# A nanobody against a YgiT-type zinc finger protein

A tyrosine on a loop of the target, a YgiT-type zinc finger domain-containing protein, lay in the middle of the site, touched by two different loops of the starting nanobody. To one side were helical residues, both hydrophobic and charged; to the other, a strand and a proline-bearing loop near the N-terminus. All structures and binding outcomes here came from a prediction model, and none was measured experimentally.

Target sequence: MMPFTQCPVCSGELAEKQVEKLLRGGCHTAMICVPAEVCLHCGERLYSQDIVRRFEQIRTKLQRQEVSEFQPLGQSFRVAESGLTYDHA

Starting nanobody: EVQLVESGGGLVQAGGSLGLSCSASGLDFEYSIMGWYRQAPGKQREFVARIAPSGATAYADTVKGRFTISRDNAKNTVYLQMNSLKPEDTAVYYCSSFIFRSNEYWGQGTLVTVSS

A model of the two together, with the target as the first chain:
Amino acid sequence: MMPFTQCPVCSGELAEKQVEKLLRGGCHTAMICVPAEVCLHCGERLYSQDIVRRFEQIRTKLQRQEVSEFQPLGQSFRVAESGLTYDHA
Amino acid sequence: EVQLVESGGGLVQAGGSLGLSCSASGLDFEYSIMGWYRQAPGKQREFVARIAPSGATAYADTVKGRFTISRDNAKNTVYLQMNSLKPEDTAVYYCSSFIFRSNEYWGQGTLVTVSS
């Protein structure tokens, strides 16, 4: 096993941070906060295997619309293109 | 179970080109950092190229401008295009895959021989 001590892309310093990850499936989006090693130079995020497996489980639930266990955060909207008007005020 | 299978190795004349591929299974390829390493007889295994999930790449100085790494997430495959090959490029080429703090996985290797 050879874990990285530096960013594998740019050799920059890695720092552990809590990051927000948005996951989309079907018509749903979920947000989860997870730990990641983040390169302070290029911003590349490195996730553990367990966290990646959790992302895939969540994405699968979103694709299947199995979201009853998720806490709603708010609403998202689609802007209708034909509904926009120019205001000359 | 994770499997990495390299292909595309062979004998090629100096100045020629060769494309390697590595098929991955049993891992979350989309989030994996993929890489190529090589080992010549009697030498230590050395880094050749790496590609991050974002698509960002890194190369060893000895291959920059001649080798190109790419990935196809839909096919769970990473590629190494090798151009302007030199006898010094003769080695067994290994595919690697890892996610941070996970075990690093290796293929069995594919032999590339560059004749002068």

Residues are numbered sequentially along each chain, without an antibody numbering scheme. Each mutant was built on the current lead, initially the starting nanobody, and compared with it.

## CDR3 beside the central tyrosine

Methionine in place of the binder's Phe100 left predicted affinity essentially unchanged. The phenylalanine had packed against the target's Glu37, Leu46 and central Tyr47; methionine kept all three and added Ser48. A flexible hydrophobic chain could apparently stand in for the ring, but with no advantage, so Phe100 stayed.

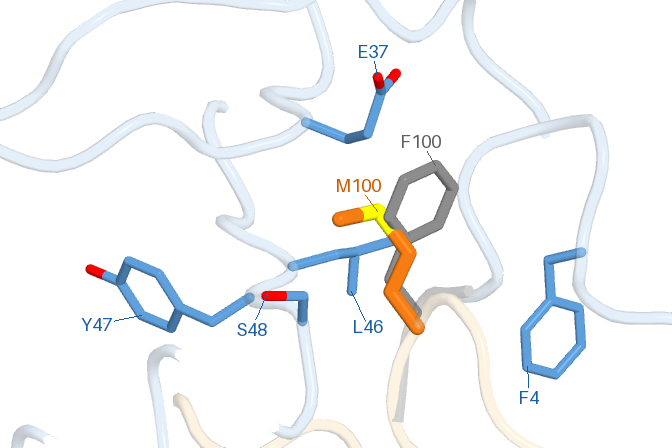
Methionine (orange) in place of the binder's Phe100 (gray), with target residues in blue, including Glu37, Leu46 and Tyr47. Each close-up shows one of several predicted models, with close polar atoms joined by dashes; the discussion ignores those that don't recur across predictions.

With leucine in place of Phe100, predicted affinity rose. Leucine retained the ring's partners, reached the target's Met2 and Ser48, and made a backbone-to-backbone hydrogen bond with its Gln49. Elsewhere, the binder's Ile33 and Phe98 picked up the target's Phe4 and Pro3, respectively, and its Ser54 gained a backbone hydrogen bond to Glu44. Being more compact than phenylalanine and less flexible than methionine, leucine may have let the whole interface seat better. This mutant became the current lead.

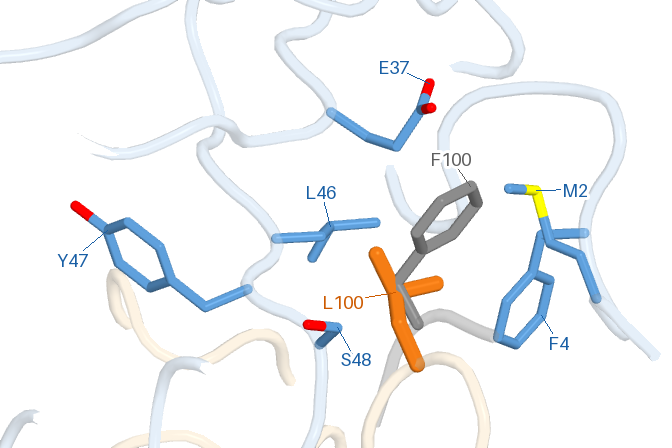
Leucine in place of Phe100, with the target's Met2, Glu37, Leu46, Tyr47 and Ser48.

Predicted affinity fell with valine in place of Leu100. Of leucine's partners, only the target's Leu46 remained, and the backbone bond to Gln49 was gone. The binder's Arg101 regained a salt bridge it had originally made with the target's Glu37, but it lost Ser48, and the binder's Phe98 lost Pro3. Valine, shorter and branched next to the backbone, probably lacked the reach of the other three side chains. Leucine was kept.

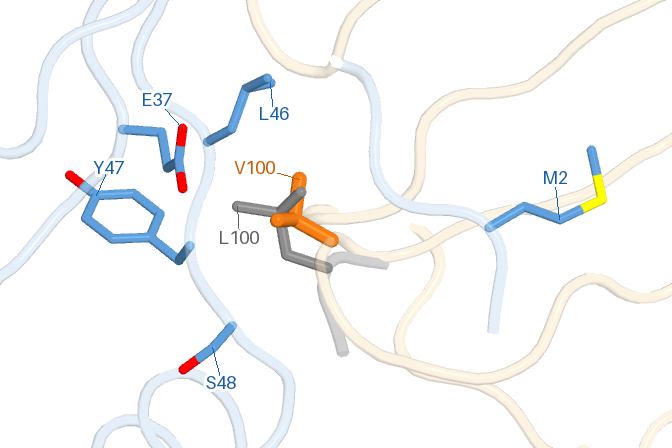
Valine in place of Leu100, with the target's Glu37, Leu46 and Tyr47.

## CDR2 against Glu44

Histidine in place of the binder's Ala52 made predicted affinity fall sharply. Alanine's methyl group had rested on the target's Glu44, whereas the mutant could not be placed on the target with confidence. An imidazole ring was probably too large for the gap.

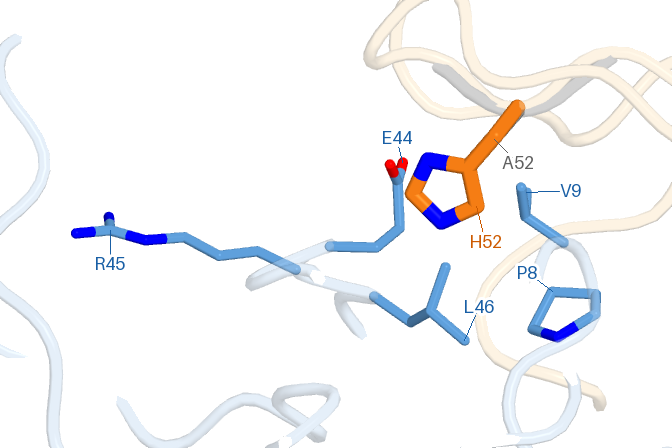
Histidine in place of Ala52, laid onto the earlier design's pose near the target's Pro8, Val9, Glu44 and Leu46.

Phenylalanine in place of Ala52 also brought a steep fall in predicted affinity. Again, no reliable complex emerged to compare with alanine's contact on the target's Glu44. That a polar ring and a nonpolar ring fared alike suggested a problem of size, and alanine stayed.

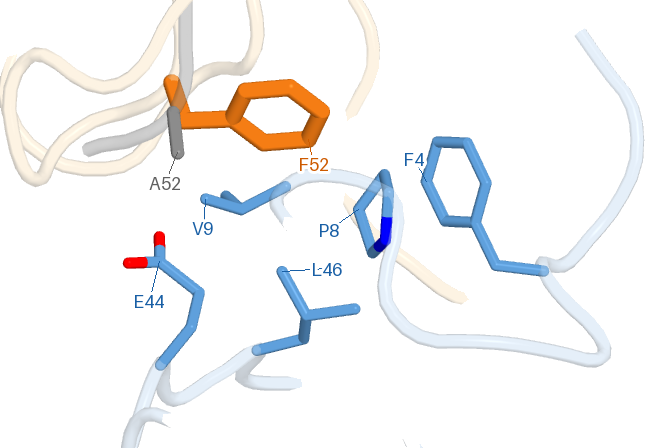
Phenylalanine in place of Ala52, with the target's Pro8, Val9, Glu44 and Leu46.

## CDR1 on the helical face

When arginine was put in place of the binder's Glu30, predicted affinity fell. The glutamate had formed a salt bridge with the target's Arg59, while sitting close to its like-charged Glu56. Arginine removed the acid-acid pairing but lay against Arg59, positive beside positive, and the binder's Tyr31 lost touch with the target's Tyr47. The salt bridge seemed worth more than the repulsion that came with it, and Glu30 remained.

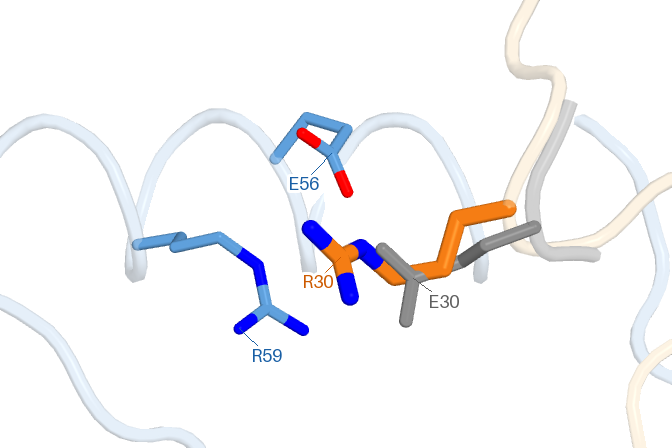
Arginine in place of Glu30, with the target's Glu56 and Arg59.

Lysine in place of the binder's Tyr31 caused a large fall in predicted affinity. In the current lead, the tyrosine packed against the target's Tyr47, Val52 and Phe55 and hydrogen-bonded to Arg59. The mutant had no dependable pose, plausibly because lysine offered no flat surface to that hydrophobic patch and brought a positive charge toward the arginine.

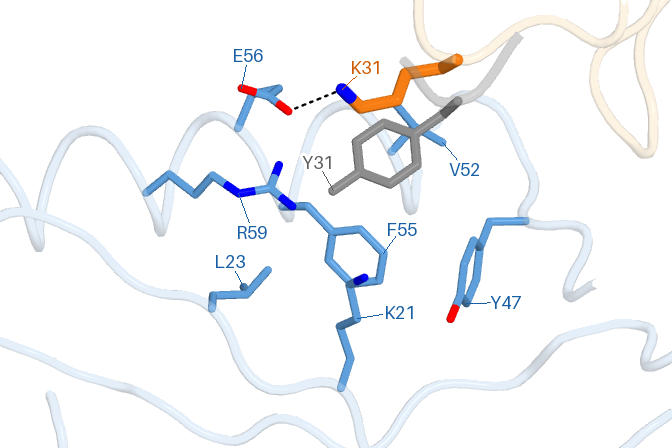
Lysine in place of Tyr31, with the target's Tyr47, Val52, Phe55 and Arg59.

Predicted affinity fell steeply with asparagine in place of Tyr31, too. Its binding mode was uncertain, but removing the ring evidently hurt even without an added charge. A short amide can form hydrogen bonds, yet could hardly cover the target's Val52 and Phe55 while reaching Arg59.

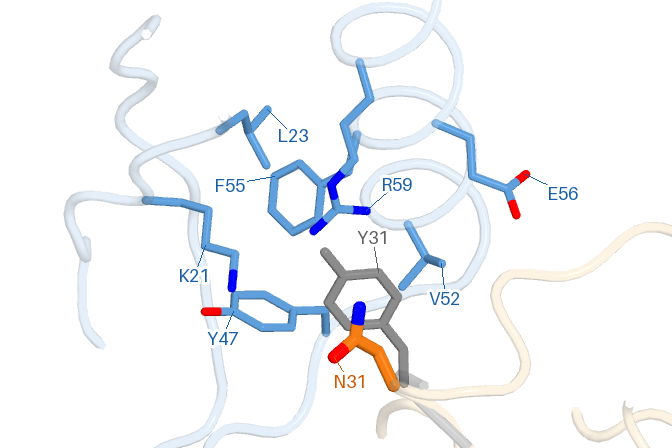
Asparagine in place of Tyr31, with the target's Val52, Phe55 and Arg59.

For proline in place of Tyr31, the fall in predicted affinity was again large. The model settled on no convincing complex. Proline lacks both the broad face and the hydroxyl that tyrosine presented to the target, and it may also have distorted CDR1. Tyrosine stayed.

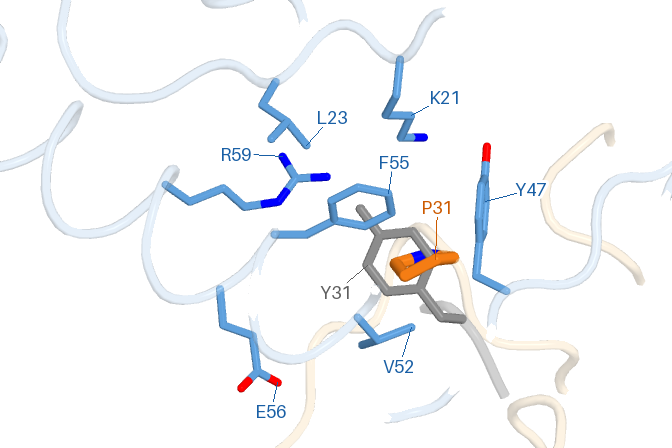
Proline in place of Tyr31, with the target's Tyr47, Val52 and Phe55.

The next mutant combined arginine in place of the binder's Asp28 with valine in place of its Ile99, and predicted affinity fell. Asp28 had touched the target's Val52 near the like-charged Glu56, and Ile99 had packed against Ser48 and Gln49. Arginine might have complemented Glu56, but there was no trustworthy pose to show it. Its bulk or the shortening of residue 99 could have been responsible; neither substitution was carried forward.

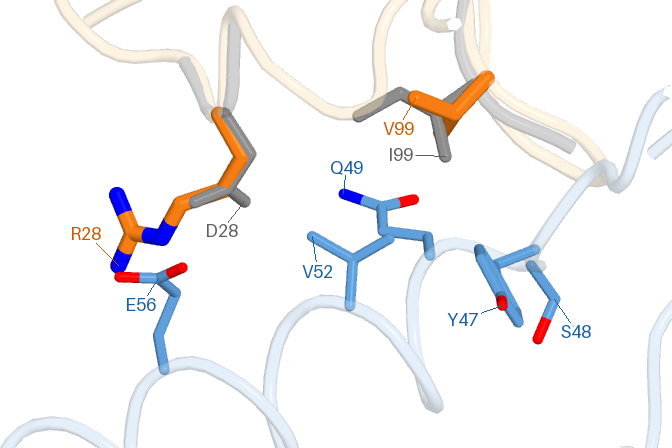
Arginine in place of Asp28 and valine in place of Ile99, with the target's Ser48, Gln49, Val52 and Glu56.

## CDR2 between the N-terminal loop and the strand

Proline in place of the binder's Arg50, together with valine in place of its Ala56, made predicted affinity fall a long way. Arg50 had lain against the target's Phe4 and Pro8 and hydrogen-bonded to the Pro8 backbone, while Ala56 touched Val9. The mutant's position was unresolved. Proline could not have supplied that hydrogen bond, and valine may have crowded its neighbors, but the effects could not be separated and both were dropped.

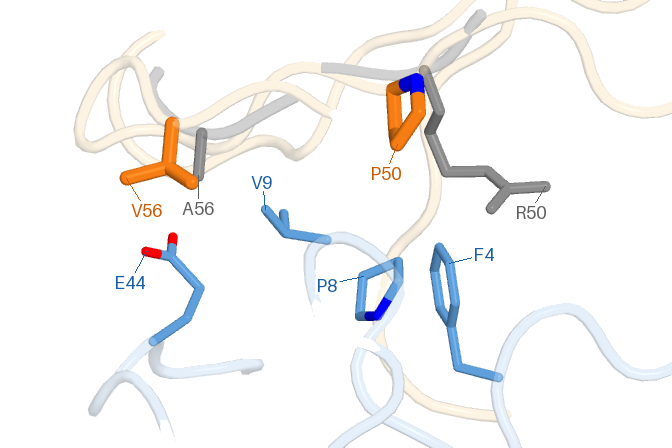
Proline in place of Arg50 and valine in place of Ala56, with the target's Phe4, Pro8 and Val9.

Predicted affinity held about steady with valine in place of the binder's Ser54. The backbone hydrogen bond to the target's Glu44 survived, while serine's side-chain bond gave way to packing. Nearby, the binder's Arg50 and Ala52 gained the target's Val9 and its Pro53 gained Leu46, but packing was lost from Ile33 to Phe4, Arg50 to Pro8 and Ala56 to Val9. These exchanges apparently balanced, and serine was retained.

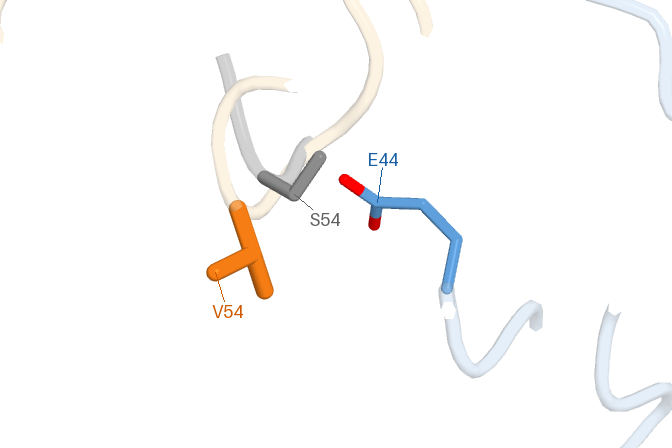
Valine in place of Ser54, beside the target's Glu44.

Tyrosine in place of Arg50 produced a sharp fall in predicted affinity. No credible arrangement replaced arginine's contacts with the target's Phe4 and Pro8. An aromatic ring might seem suited to those partners, but probably could not match a long, flexible chain ending in hydrogen-bond donors for the Pro8 carbonyl. Arginine stayed.

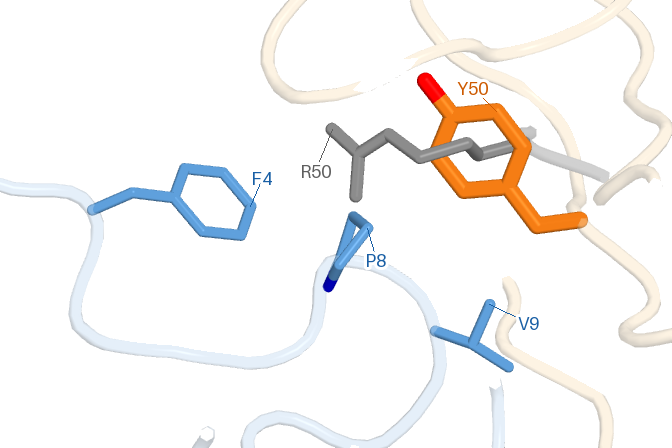
Tyrosine in place of Arg50, with the target's Phe4, Pro8 and Val9.

## The hydrophobic patches

With isoleucine in place of the binder's Tyr31, predicted affinity fell heavily. As with the earlier replacements here, the pose was too uncertain to interpret. Hydrophobicity alone seemed insufficient: tyrosine's breadth across the target's Tyr47, Val52 and Phe55, its bond to Arg59, or both, appeared to be needed. The current lead stood.

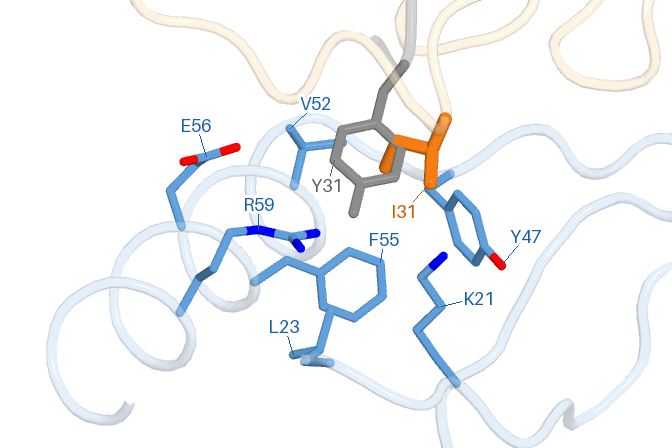
Isoleucine in place of Tyr31, with the target's Tyr47, Val52, Phe55 and Arg59.

A large fall in predicted affinity followed leucine in place of the binder's Pro53 combined with aspartate in place of its Phe98. Pro53 had only grazed the target's Glu44 and Leu46, whereas Phe98 packed against Pro3 and Phe4. The mutant could not be positioned reliably. A carboxylate would suit that nonpolar patch poorly, but losing proline could also have reshaped CDR2, so neither could be singled out. Both were discarded.

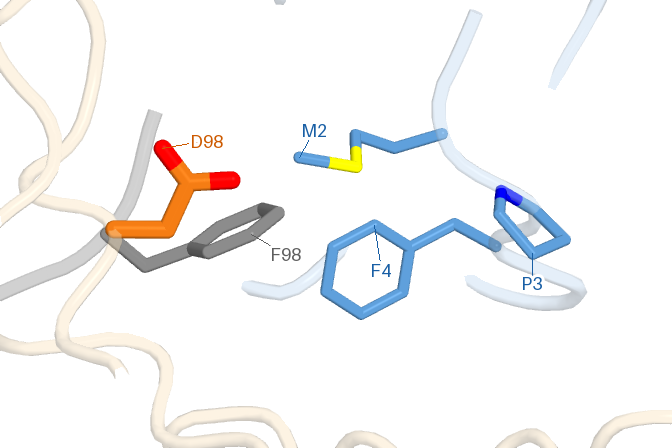
Aspartate in place of Phe98, with the target's Met2, Pro3 and Phe4.

## The rim and the CDR2 contact

Serine in place of the binder's Asp28, paired with lysine in place of its Arg101, made predicted affinity rise. Where aspartate had touched the target's Val52 and sat near Glu56, serine hydrogen-bonded to Glu56. Lysine packed against the target's Ser48 just as arginine had. The binder's Glu30 was no longer close to Glu56, although its Ser102 lost a hydrogen bond to Gln49. Reduced repulsion was a plausible explanation, but neither substitution was tested alone. Both entered the current lead.

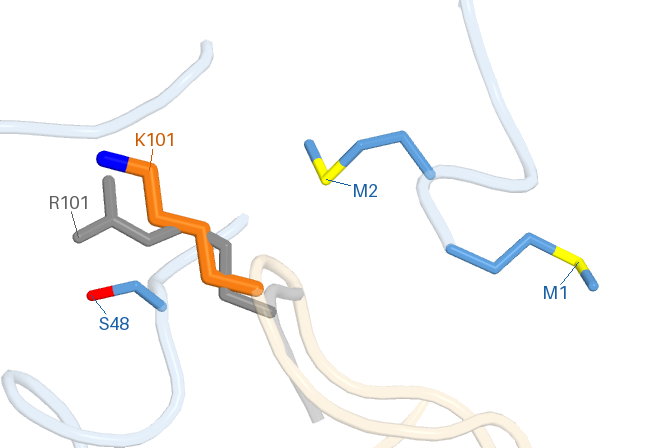
Lysine in place of Arg101, with the target's Met1, Met2 and Ser48.

Predicted affinity rose with glycine in place of the binder's Ala52. Alanine had packed on the target's Glu44, while glycine only brushed Glu44 and Val9. The binder's Ile33 now reached the target's Val9 and its Pro53 packed on Leu46, although Ala56 and Ala58 lost Val9. At the rim, the binder's Ser28 lost its bond to Glu56, and Glu30 moved back near that acid. Removing the methyl group may have let CDR2 settle more favorably, consistent with the poor showing of both rings here. Glycine was kept.

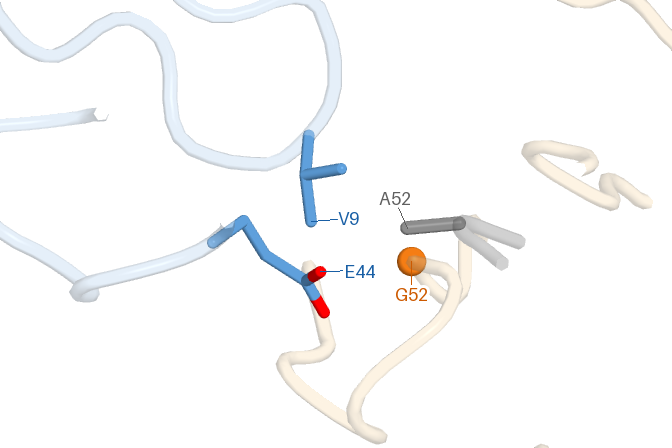
Glycine in place of Ala52, with the target's Val9 and Glu44.

## The assembled interface

The best design overall carried Ser28, Gly52, Leu100 and Lys101. Its predicted affinity was far above that of the starting nanobody, and its interface was modelled with confidence.

Final nanobody: EVQLVESGGGLVQAGGSLGLSCSASGLSFEYSIMGWYRQAPGKQREFVARIGPSGATAYADTVKGRFTISRDNAKNTVYLQMNSLKPEDTAVYYCSSFILKSNEYWGQGTLVTVSS

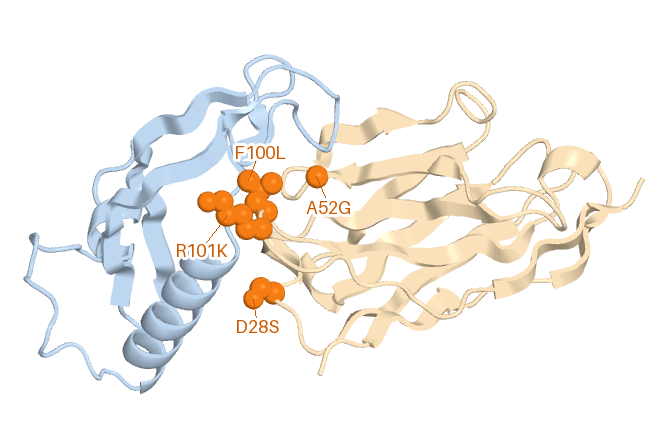
The final complex, with the target in pale blue, the binder in pale orange and side chains that differ from the start as orange spheres.

The predictions favored a binder that held the target's Tyr47 between two side chains. One was tyrosine at binder position 31, which also covered Lys21, Val52 and Phe55 and bonded to Arg59. The other was leucine at 100, packed against Phe4, Glu37 and Leu46, with a backbone bond to Gln49. An acid at binder position 30 suited the target's Arg59, and arginine at 50 suited the Pro8 backbone. Glycine was preferred at 52, with binder residues 54 to 56 making backbone hydrogen bonds to the target's Glu44 and position 54 accepting serine or valine. Ser28 and Lys101 were supported only as a pair, and the hydrophobic Phe98 and Ile99 were never varied alone.

The predictions argued against rings at binder position 52, a positive charge at 30, a side chain as short as valine at 100, and every tested replacement of Tyr31 or Arg50.